User: The target is the ubiquitin-like protein NEDD8: MYIKLTLTGKEIEIDIEPTDKVERIKERVEEKEGIPPQQQRLIYSGKQMNDEKTAADYKIQGGSVLHLVLALRGGCVFHEPGAFTSWH

The starting antibody Fv, numbered sequentially along each chain, is: VH: QVQLQESGPGLVKPSETLSLTCTVSGFSVSEYDLHWVRQAPGKGLEWLGVIDQKGLTGYNTPFTSRLTISVDTSKNQFSLKLSSVTAADTAVYYCARDEDLPLDHWGQGTLVTVSS VL: EIVLTQSPDFQSVTPKEKVTITCRASQSISYFLHWYQQKPDQSPKLLIKHASELESGIPSRFSGSGSGTDFTLTINSLEAEDAATYYCQQSIIDPWTFGQGTKLEIK

Here is the predicted structure of the unmutated complex.
């Protein structure tokens, strides 16, 4: 099923399964945007999503909209060509 | 009942390490992202950093070389260490819980004075 | 870093009047803006989350509005216990930042 994520000023679409963990959803975002999963917080219906739970646990359906909130985690921002970074 | 409480020395000498512990009750430290915020006397609030549910930390830019946040799940506590302190680090230090992004519960705060 | 600018810095107000405090973000933060009340010698207390959602146990005279860059905290009929400093805070991107604060005093 396809869902949408909003990042400030940008909207992206990803394909997920109801059984996918939130961590897997963050990996799909990394594939598209280059943002490491540890720098992502996903918000659905005003709730921060837990990595260990699944899309089905949050009742996410096709066409659902998630909000992506960016966090600096692990003490270092990934430096890759084309990757999002707040400090380049 | 959700409670957070800061503890630690109220006086720290310049160049030494400020060390504080937040003891929580009513929830497990592993269930929420946990933050430290400080407030210099007569000044506004300054976010210091966070430790997430996986134990990963994020620090505000001025503190990246001096700040360590850690968690002790067996004691249901999380801690702050700030090295090489100066008088500019004199502040009230708060621990706070992150529920769905707002800081919904705060400790009462503890004043730390950096003075010779 | 996202800078939050509150207005006014200070306001002296009469009980029962409507009070409006604004917070402007240096870039869009969607609805990830929260309001806190801090009374002297106390910790901050969450009032409004996600721009407009009233926190449980907070009186209904408090309300929040806005999205994007412009946000407003409203106290519809001010009470004496509302004398405090009010802070906005964004949570869309680390580092989390607070506005400089708005101090309300009772005339």
């Amino acid at each position: 099923m396809y869902i949408k994520l909003t990042l400030t000023g940008k909207e992206i679409e990803i394909d997920i399964e109801p059984t996918d963990k939130v961590e897997r959803i963050k990996e799909r975002v990394e594939e598209k945007e280059g943002i490491p999963p540890q720098q992502q917080r996903l918000i659905y219906s005003g709730k921060q999503m837990n990595d260990e739970k699944t899309a089905a646990d949050y009742k996410i359906q096709g066409g659902s909209v998630l909000h992506l909130v960016l966090a600096l985690r692990g003490g270092c921002v990934f430096h890759e060509p084309g990757a999002f970074t707040s400090w380049h | 009942q959700v409670q957070l409480q800061e503890s630690g020395p109220g006086l720290v000498k310049p160049s030494e390490t400020l060390s504080l512990t937040c003891t929580v009750s009513g929830f497990s430290v592993s269930e929420y992202d946990l933050h430290w915020v400080r407030q210099a006397p007569g000044k506004g609030l300054e976010w210091l950093g966070v430790i997430d549910q996986k134990g990963l930390t994020g620090y505000n830019t001025p503190f990246t070389s001096r700040l360590t946040i850690s968690v002790d799940t067996s004691k249901n506590q999380f801690s702050l260490k700030l090295s090489s302190v100066t008088a500019a680090d004199t502040a009230v230090y708060y621990c706070a819980r992150d529920e769905d992004l707002p800081l919904d519960h705060w400790g009462q705060g503890t004043l730390v004075t950096v003075s010779s | 870093e996202i800078v939050l600018t509150q207005s006014p810095d200070f306001q002296s107000v009469t009980p029962k009047e409507k009070v409006t405090i604004t917070c402007r973000a240096s870039q869009s933060i969607s609805y990830f803006l929260h309001w806190y009340q801090q009374k002297p010698d106390q910790s901050p207390k969450l009032l409004i989350k996600h721009a407009s959602e009233l926190e449980s146990g907070i009186p209904s005279r408090f309300s929040g509005s806005g999205s994007g860059t412009d946000f407003t905290l409203t106290i519809n009929s001010l009470e004496a216990e509302d004398a405090a400093t009010y802070y906005c805070q964004q949570s869309i991107i680390d580092p989390w930042t607070f506005g400089q604060g708005t101090k309300l005093e009772i005339k």

Advisor: All structures and binding effects here are computed predictions, not measurements.

User: The first trial is VH T57A + VL I93T + VL D94G. VH T57 shares a backbone hydrogen bond with target G74, and VL I93 grazes target V69 and L70. VL D94 hydrogen-bonds to the target backbone at L70 and L72, rests on A71 and L72, and forms a salt bridge with R73. Is this variant going to bind worse?

Advisor: Yes, it is predicted to bind worse, so the parent sequence stays. No reliable pose emerges. Losing the charge facing target R73 may matter, but the three edits cannot be separated.

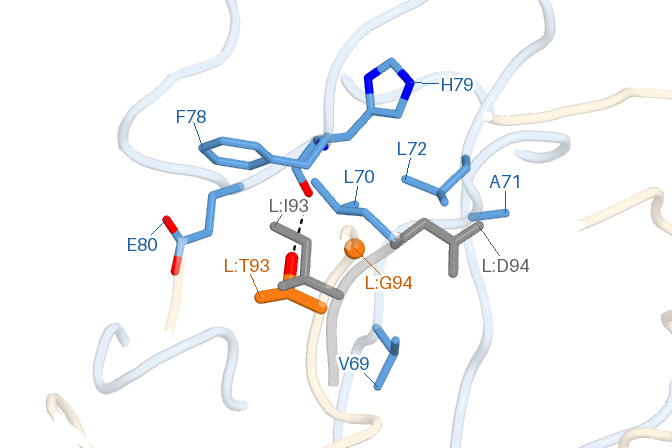
VL D94G and VL I93T near target V69 to L72, with old side chains gray, new ones orange and target residues blue. These views use one predicted model apiece and draw its polar contacts as dashes; the text goes by what most predictions agree on, which may be fewer bonds.

User: Suppose VH Q53S + VL F32K + VL D94N were introduced. VH Q53 brushes target N50, VL F32 lies against target I43, H67 and V69, and VL D94 holds target L70 to R73. What would happen to binding?

Advisor: It would probably weaken, and the edits are dropped. The new contacts are uncertain. Putting a charge on a largely hydrophobic patch and neutralizing a salt bridge are both plausible causes.

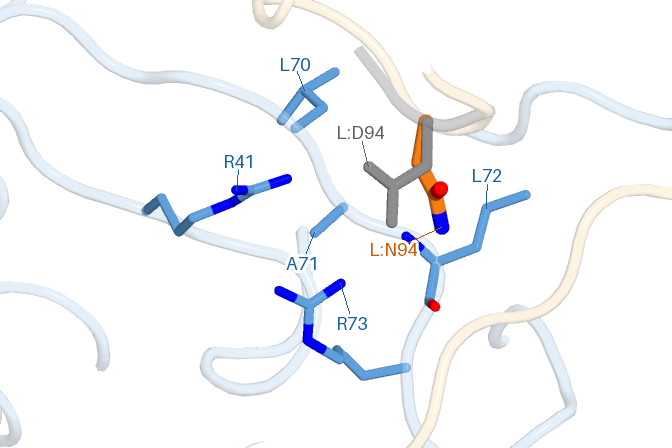
VL D94N, overlaid on the parent's pose, with target R41 and L70 to R73.

User: VH D52 and VH Q53 lightly touch target R73 and N50, respectively, while VH K54 forms a salt bridge with target D51. Does VH D52Q + VH Q53H + VH K54H make the binder stickier?

Advisor: No, less sticky in the prediction, so the parent sequence stands. The variant cannot be placed with confidence. Mostly neutral histidine may replace lysine poorly opposite target D51, though any of these CDR-H2 edits could contribute.

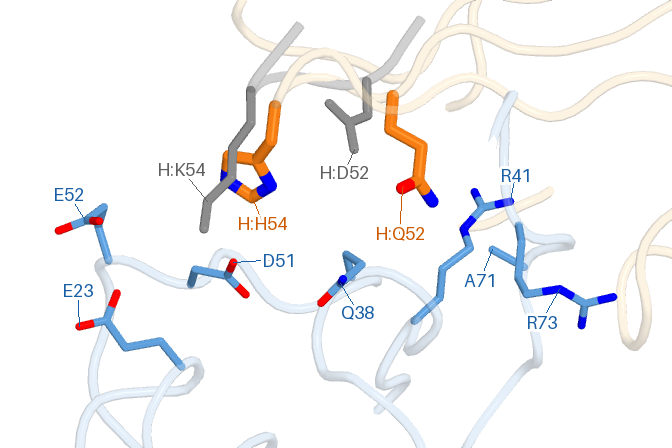
VH K54H and VH D52Q with target Q38, R41, D51 and R73.

User: VL Y31, in CDR-L1, has no stable target contact. Predict the outcome of VL Y31E on complex formation.

Advisor: It is predicted to leave complex formation about the same and is not kept. The glutamate only skims target H67, so there is probably little gained or lost.

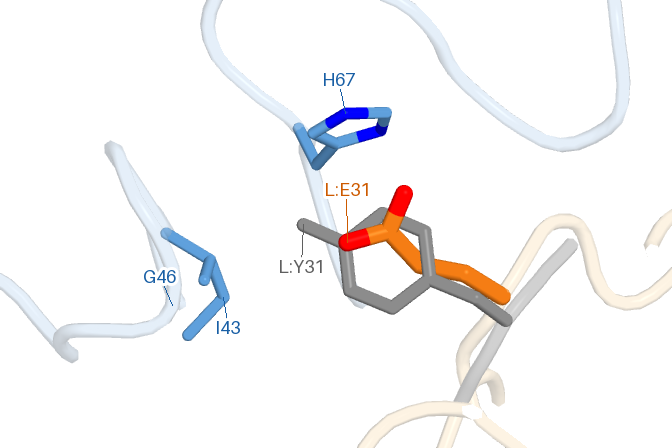
VL Y31E with target I43, G46 and H67.

User: VH G55 makes no lasting contact, VH D98 forms a salt bridge with target R41, and VL S30 grazes target H67. Is binding diminished in the VH G55E + VH D98E + VL S30I variant?

Advisor: No; predicted binding is enhanced, and this becomes the parent sequence. VH E98 keeps the salt bridge, VL I30 brushes target T6 and H67, and VH E55 finds no steady partner. VH L101 stops packing against target R41. Glutamate's longer reach may suit that arginine, but the contacts do not clearly explain the gain or single out an edit.

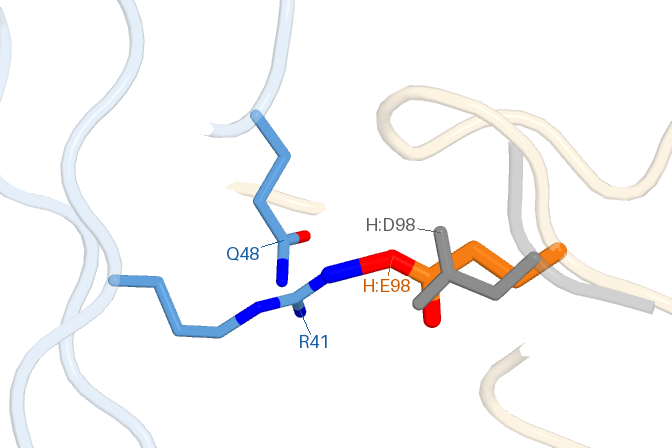
VH D98E with target R41 and Q48.

User: VL F32, in CDR-L1, covers target I43, H67 and V69. Is the VL F32Q variant going to bind worse?

Advisor: Yes, far worse by prediction, and it is discarded. It yields no dependable pose. A broad aromatic ring likely buries this hydrophobic patch as a polar side chain cannot, which also fits the earlier lysine variant.

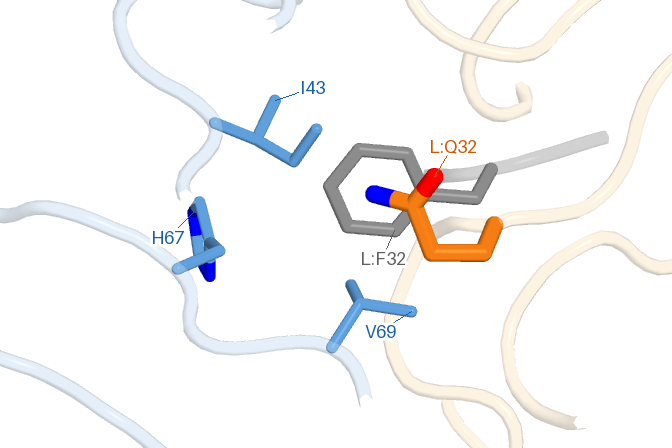
VL F32Q with target I43, H67 and V69.

User: VH L101, in CDR-H3, sits against target I43. Suppose VH L101Q were introduced. What would happen to binding?

Advisor: It would probably weaken, so leucine stays. Where the variant sits is unresolved, but the same patch seems to want nonpolar cover from VH too. Burying an amide is costly without hydrogen-bond partners.

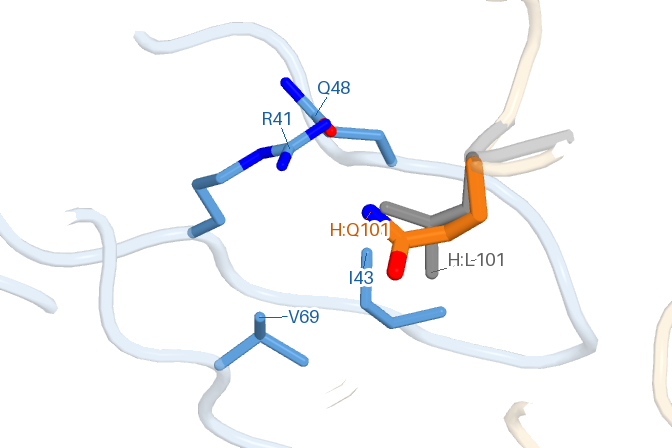
VH L101Q with target R41, I43, Q48 and V69.

User: Next door, VH D100 packs against target K47, forms a salt bridge with it, and hydrogen-bonds to the backbone of target Q48. Does VH D100W make the binder stickier?

Advisor: No, it is computed to be far less sticky and is dropped. There is no trustworthy pose to inspect. Tryptophan is bulky and lacks the carboxylate, so it probably forfeits both polar interactions.

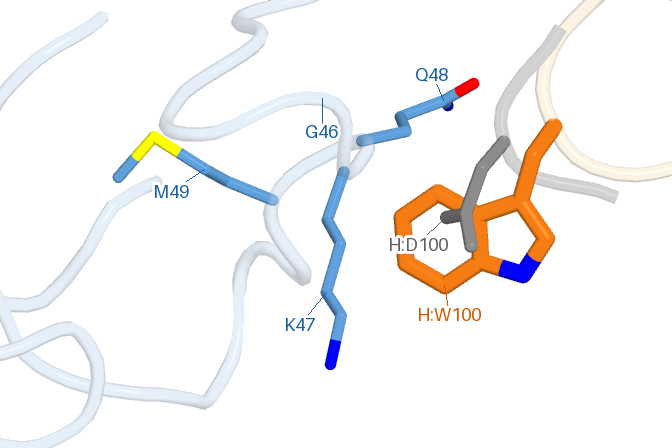
VH D100W with target G46 to M49.

User: VL Q27, in CDR-L1, has no consistent target contact. Predict the outcome of VL Q27M on complex formation.

Advisor: Complex formation is predicted to be essentially unaffected, and the parent sequence stays. Methionine finds no steady contact either. Elsewhere, VH L56 replaces VH V50 against target R73, and VH L101 gains packing on target V69. The edited position is probably too peripheral to matter.

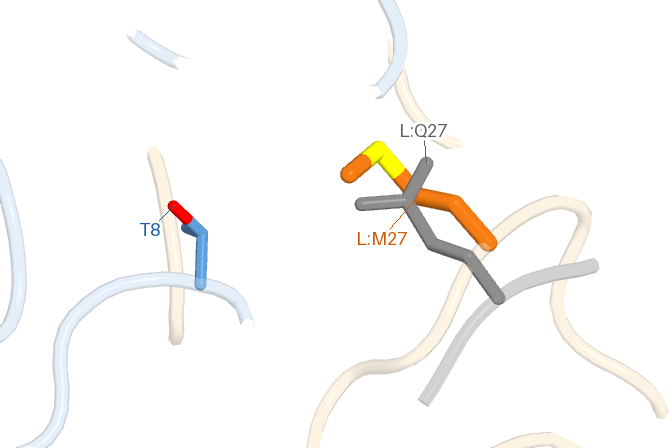
VL Q27M with target T8.

User: In the current parent sequence, VL D94 in CDR-L3 rests on target A71, hydrogen-bonds to the L72 backbone and pairs with R73. Is binding diminished in the VL D94E variant?

Advisor: No; predicted binding is greatly enhanced, making this the parent sequence. VL E94 keeps those contacts and adds packing on target L72 and a backbone hydrogen bond with target L70. VH L101 now packs against target V69 and VL I93 against target T8, while VH V50 eases off target R73. The extra methylene may let the acid reach its arginine while the loop settles more closely along NEDD8.

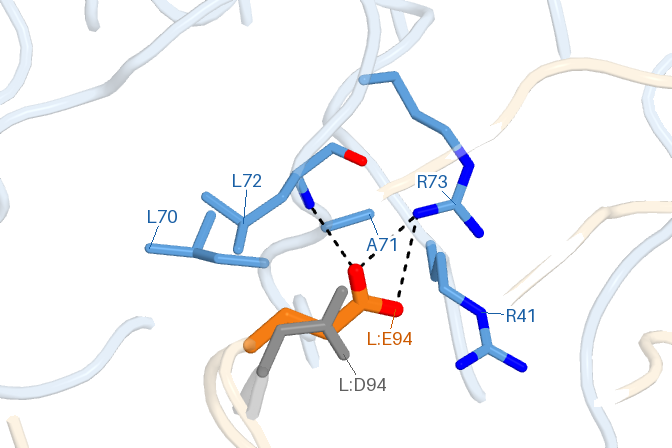
VL D94E with target R41 and L70 to R73.

User: VH V50, in CDR-H2, now only grazes target R73. Is the VH V50W variant going to bind worse?

Advisor: Yes, modelled binding is far worse, so valine stays. Tryptophan packs against target R41 and R73, and VH D33 gains a hydrogen bond to target Q48, but VL E94 loses its salt bridge to target R73. The large ring probably disrupts a charge pair worth more than the added contacts.

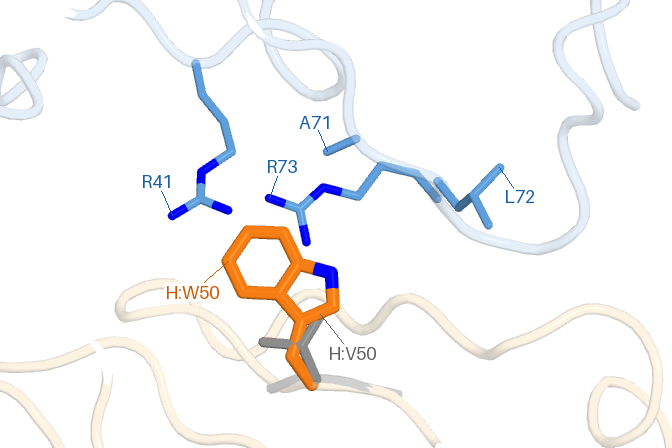
VH V50W with target R41, A71, L72 and R73.

User: VH G58, in the same loop, just reaches target L72 and R73. Suppose VH G58N were introduced. What would happen to binding?

Advisor: It would probably weaken, and the edit is left behind. Asparagine packs against target L72 and hydrogen-bonds to its backbone. However, VL I92 loses its backbone hydrogen bond with target L70, and VL I93 its packing on target T8 and L70. The new side chain may draw this stretch of NEDD8 away from CDR-L3.

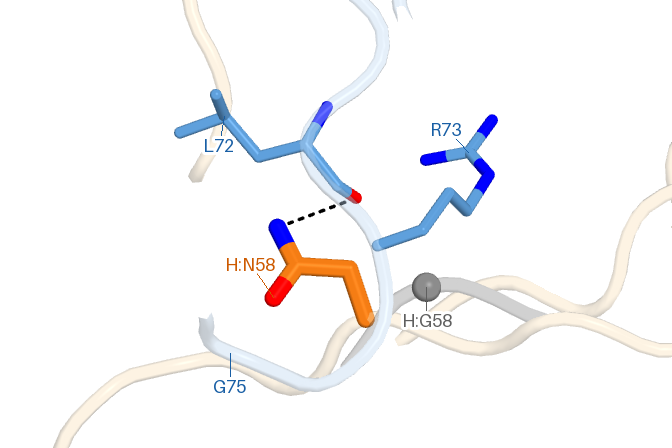
VH G58N with target L72, R73 and G75.

User: VL I92, in CDR-L3, pairs backbone to backbone with target L70. Does VL I92T make the binder stickier?

Advisor: Yes, stickier in the prediction, and this becomes the parent sequence. The backbone bond persists, and VL H50 gains packing on target G46. Threonine is smaller but still beta-branched, so it may preserve the extended backbone while easing the fit. Its own contacts do not explain the gain.

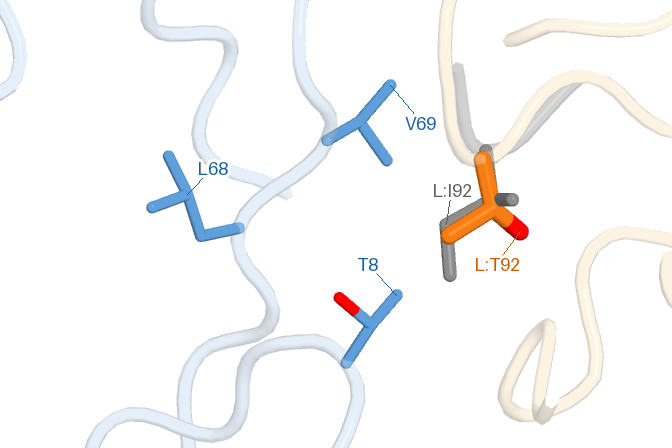
VL I92T with target T8, L68 and V69.

User: VL E94 hydrogen-bonds to the target backbone at L70 and L72, lies on A71 and L72, and pairs with R73. Is binding diminished in the VL E94M variant?

Advisor: Yes, predicted binding is greatly diminished, so glutamate stays. Methionine retains the packing and the backbone bond to target L70, but loses the salt bridge and the hydrogen bond to target L72. VL I93 also loses packing on target L70. Length alone appears insufficient without the carboxylate, which the earlier glycine and asparagine variants also lack.

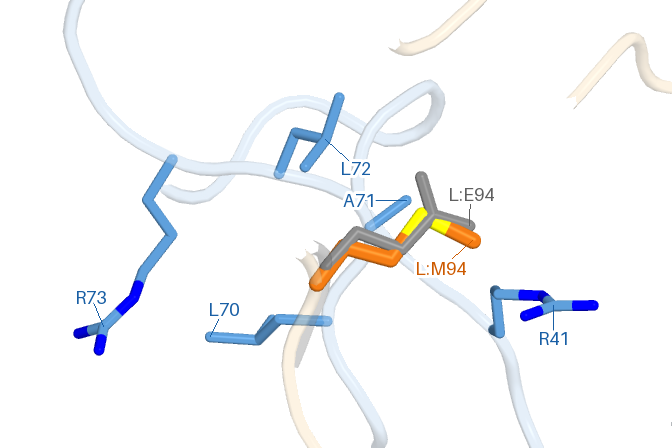
VL E94M with target R41 and L70 to R73.

User: VH D100 engages target K47 and Q48, while VL S28 and VL S91 skim target T8 and V69, respectively. Predict the outcome of VH D100I + VL S28R + VL S91I on complex formation.

Advisor: Complex formation is predicted to be strongly disfavored, and the parent sequence stands. VH I100 merely brushes target I43, G46 and Q48, VL R28 grazes target T8 and G9, and VL I91 hardly meets target V69. VL F32 loses packing on target I43, as does VL H50 on target G46. Removing the aspartate is a likely cause, echoing VH D100W, but this trial does not isolate it.

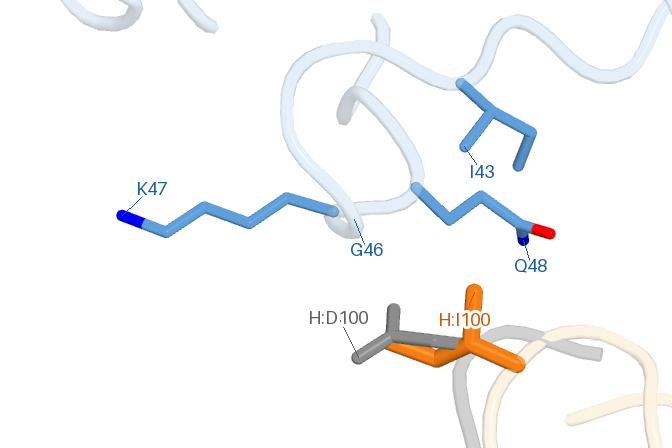
VH D100I with target I43, G46, K47 and Q48.

User: Which design is best overall?

Advisor: The one carrying VH G55E + VH D98E + VL S30I + VL I92T + VL D94E. It is predicted to bind far better than the start, with moderate confidence in its modelled interface.

Its sequence is: VH: QVQLQESGPGLVKPSETLSLTCTVSGFSVSEYDLHWVRQAPGKGLEWLGVIDQKELTGYNTPFTSRLTISVDTSKNQFSLKLSSVTAADTAVYYCAREEDLPLDHWGQGTLVTVSS VL: EIVLTQSPDFQSVTPKEKVTITCRASQSIIYFLHWYQQKPDQSPKLLIKHASELESGIPSRFSGSGSGTDFTLTINSLEAEDAATYYCQQSTIEPWTFGQGTKLEIK

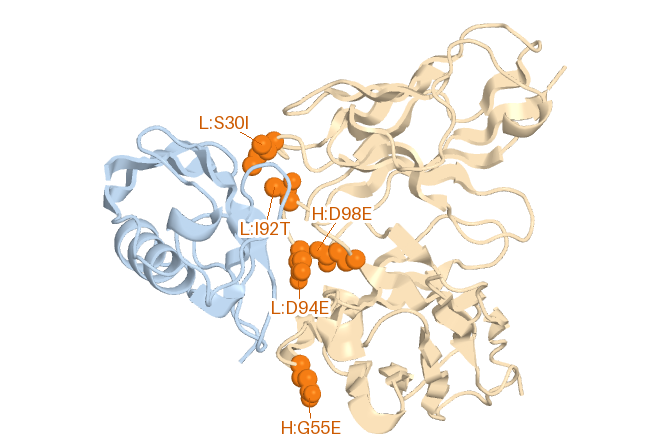
The whole final complex, with NEDD8 pale blue, the binder pale orange and side chains that differ from the start as orange spheres.

User: What does NEDD8 want from a binder?

Advisor: The predictions favor hydrophobic cover for target I43 and V69, supplied by aromatic VL F32 and aliphatic VH L101. Around that patch they favor acids facing basic residues: VH D100 for target K47, VH E98 for target R41, and VL E94 for target R73, where glutamate does much better than aspartate. The final model also pairs VH D33, D52 and K54 with target R41, R73 and D51, respectively, though none is tested alone. Backbone hydrogen bonds tie VH T57 to target G74 and CDR-L3 to target L70, with threonine preferred over isoleucine at VL 92.

The predictions argue against polar residues over the hydrophobic patch and against removing the acids at VH 100 or VL 94. They also favor keeping VH 50 and VH 58 small, since the larger side chains tried there gain local contacts at the expense of those made by CDR-L3.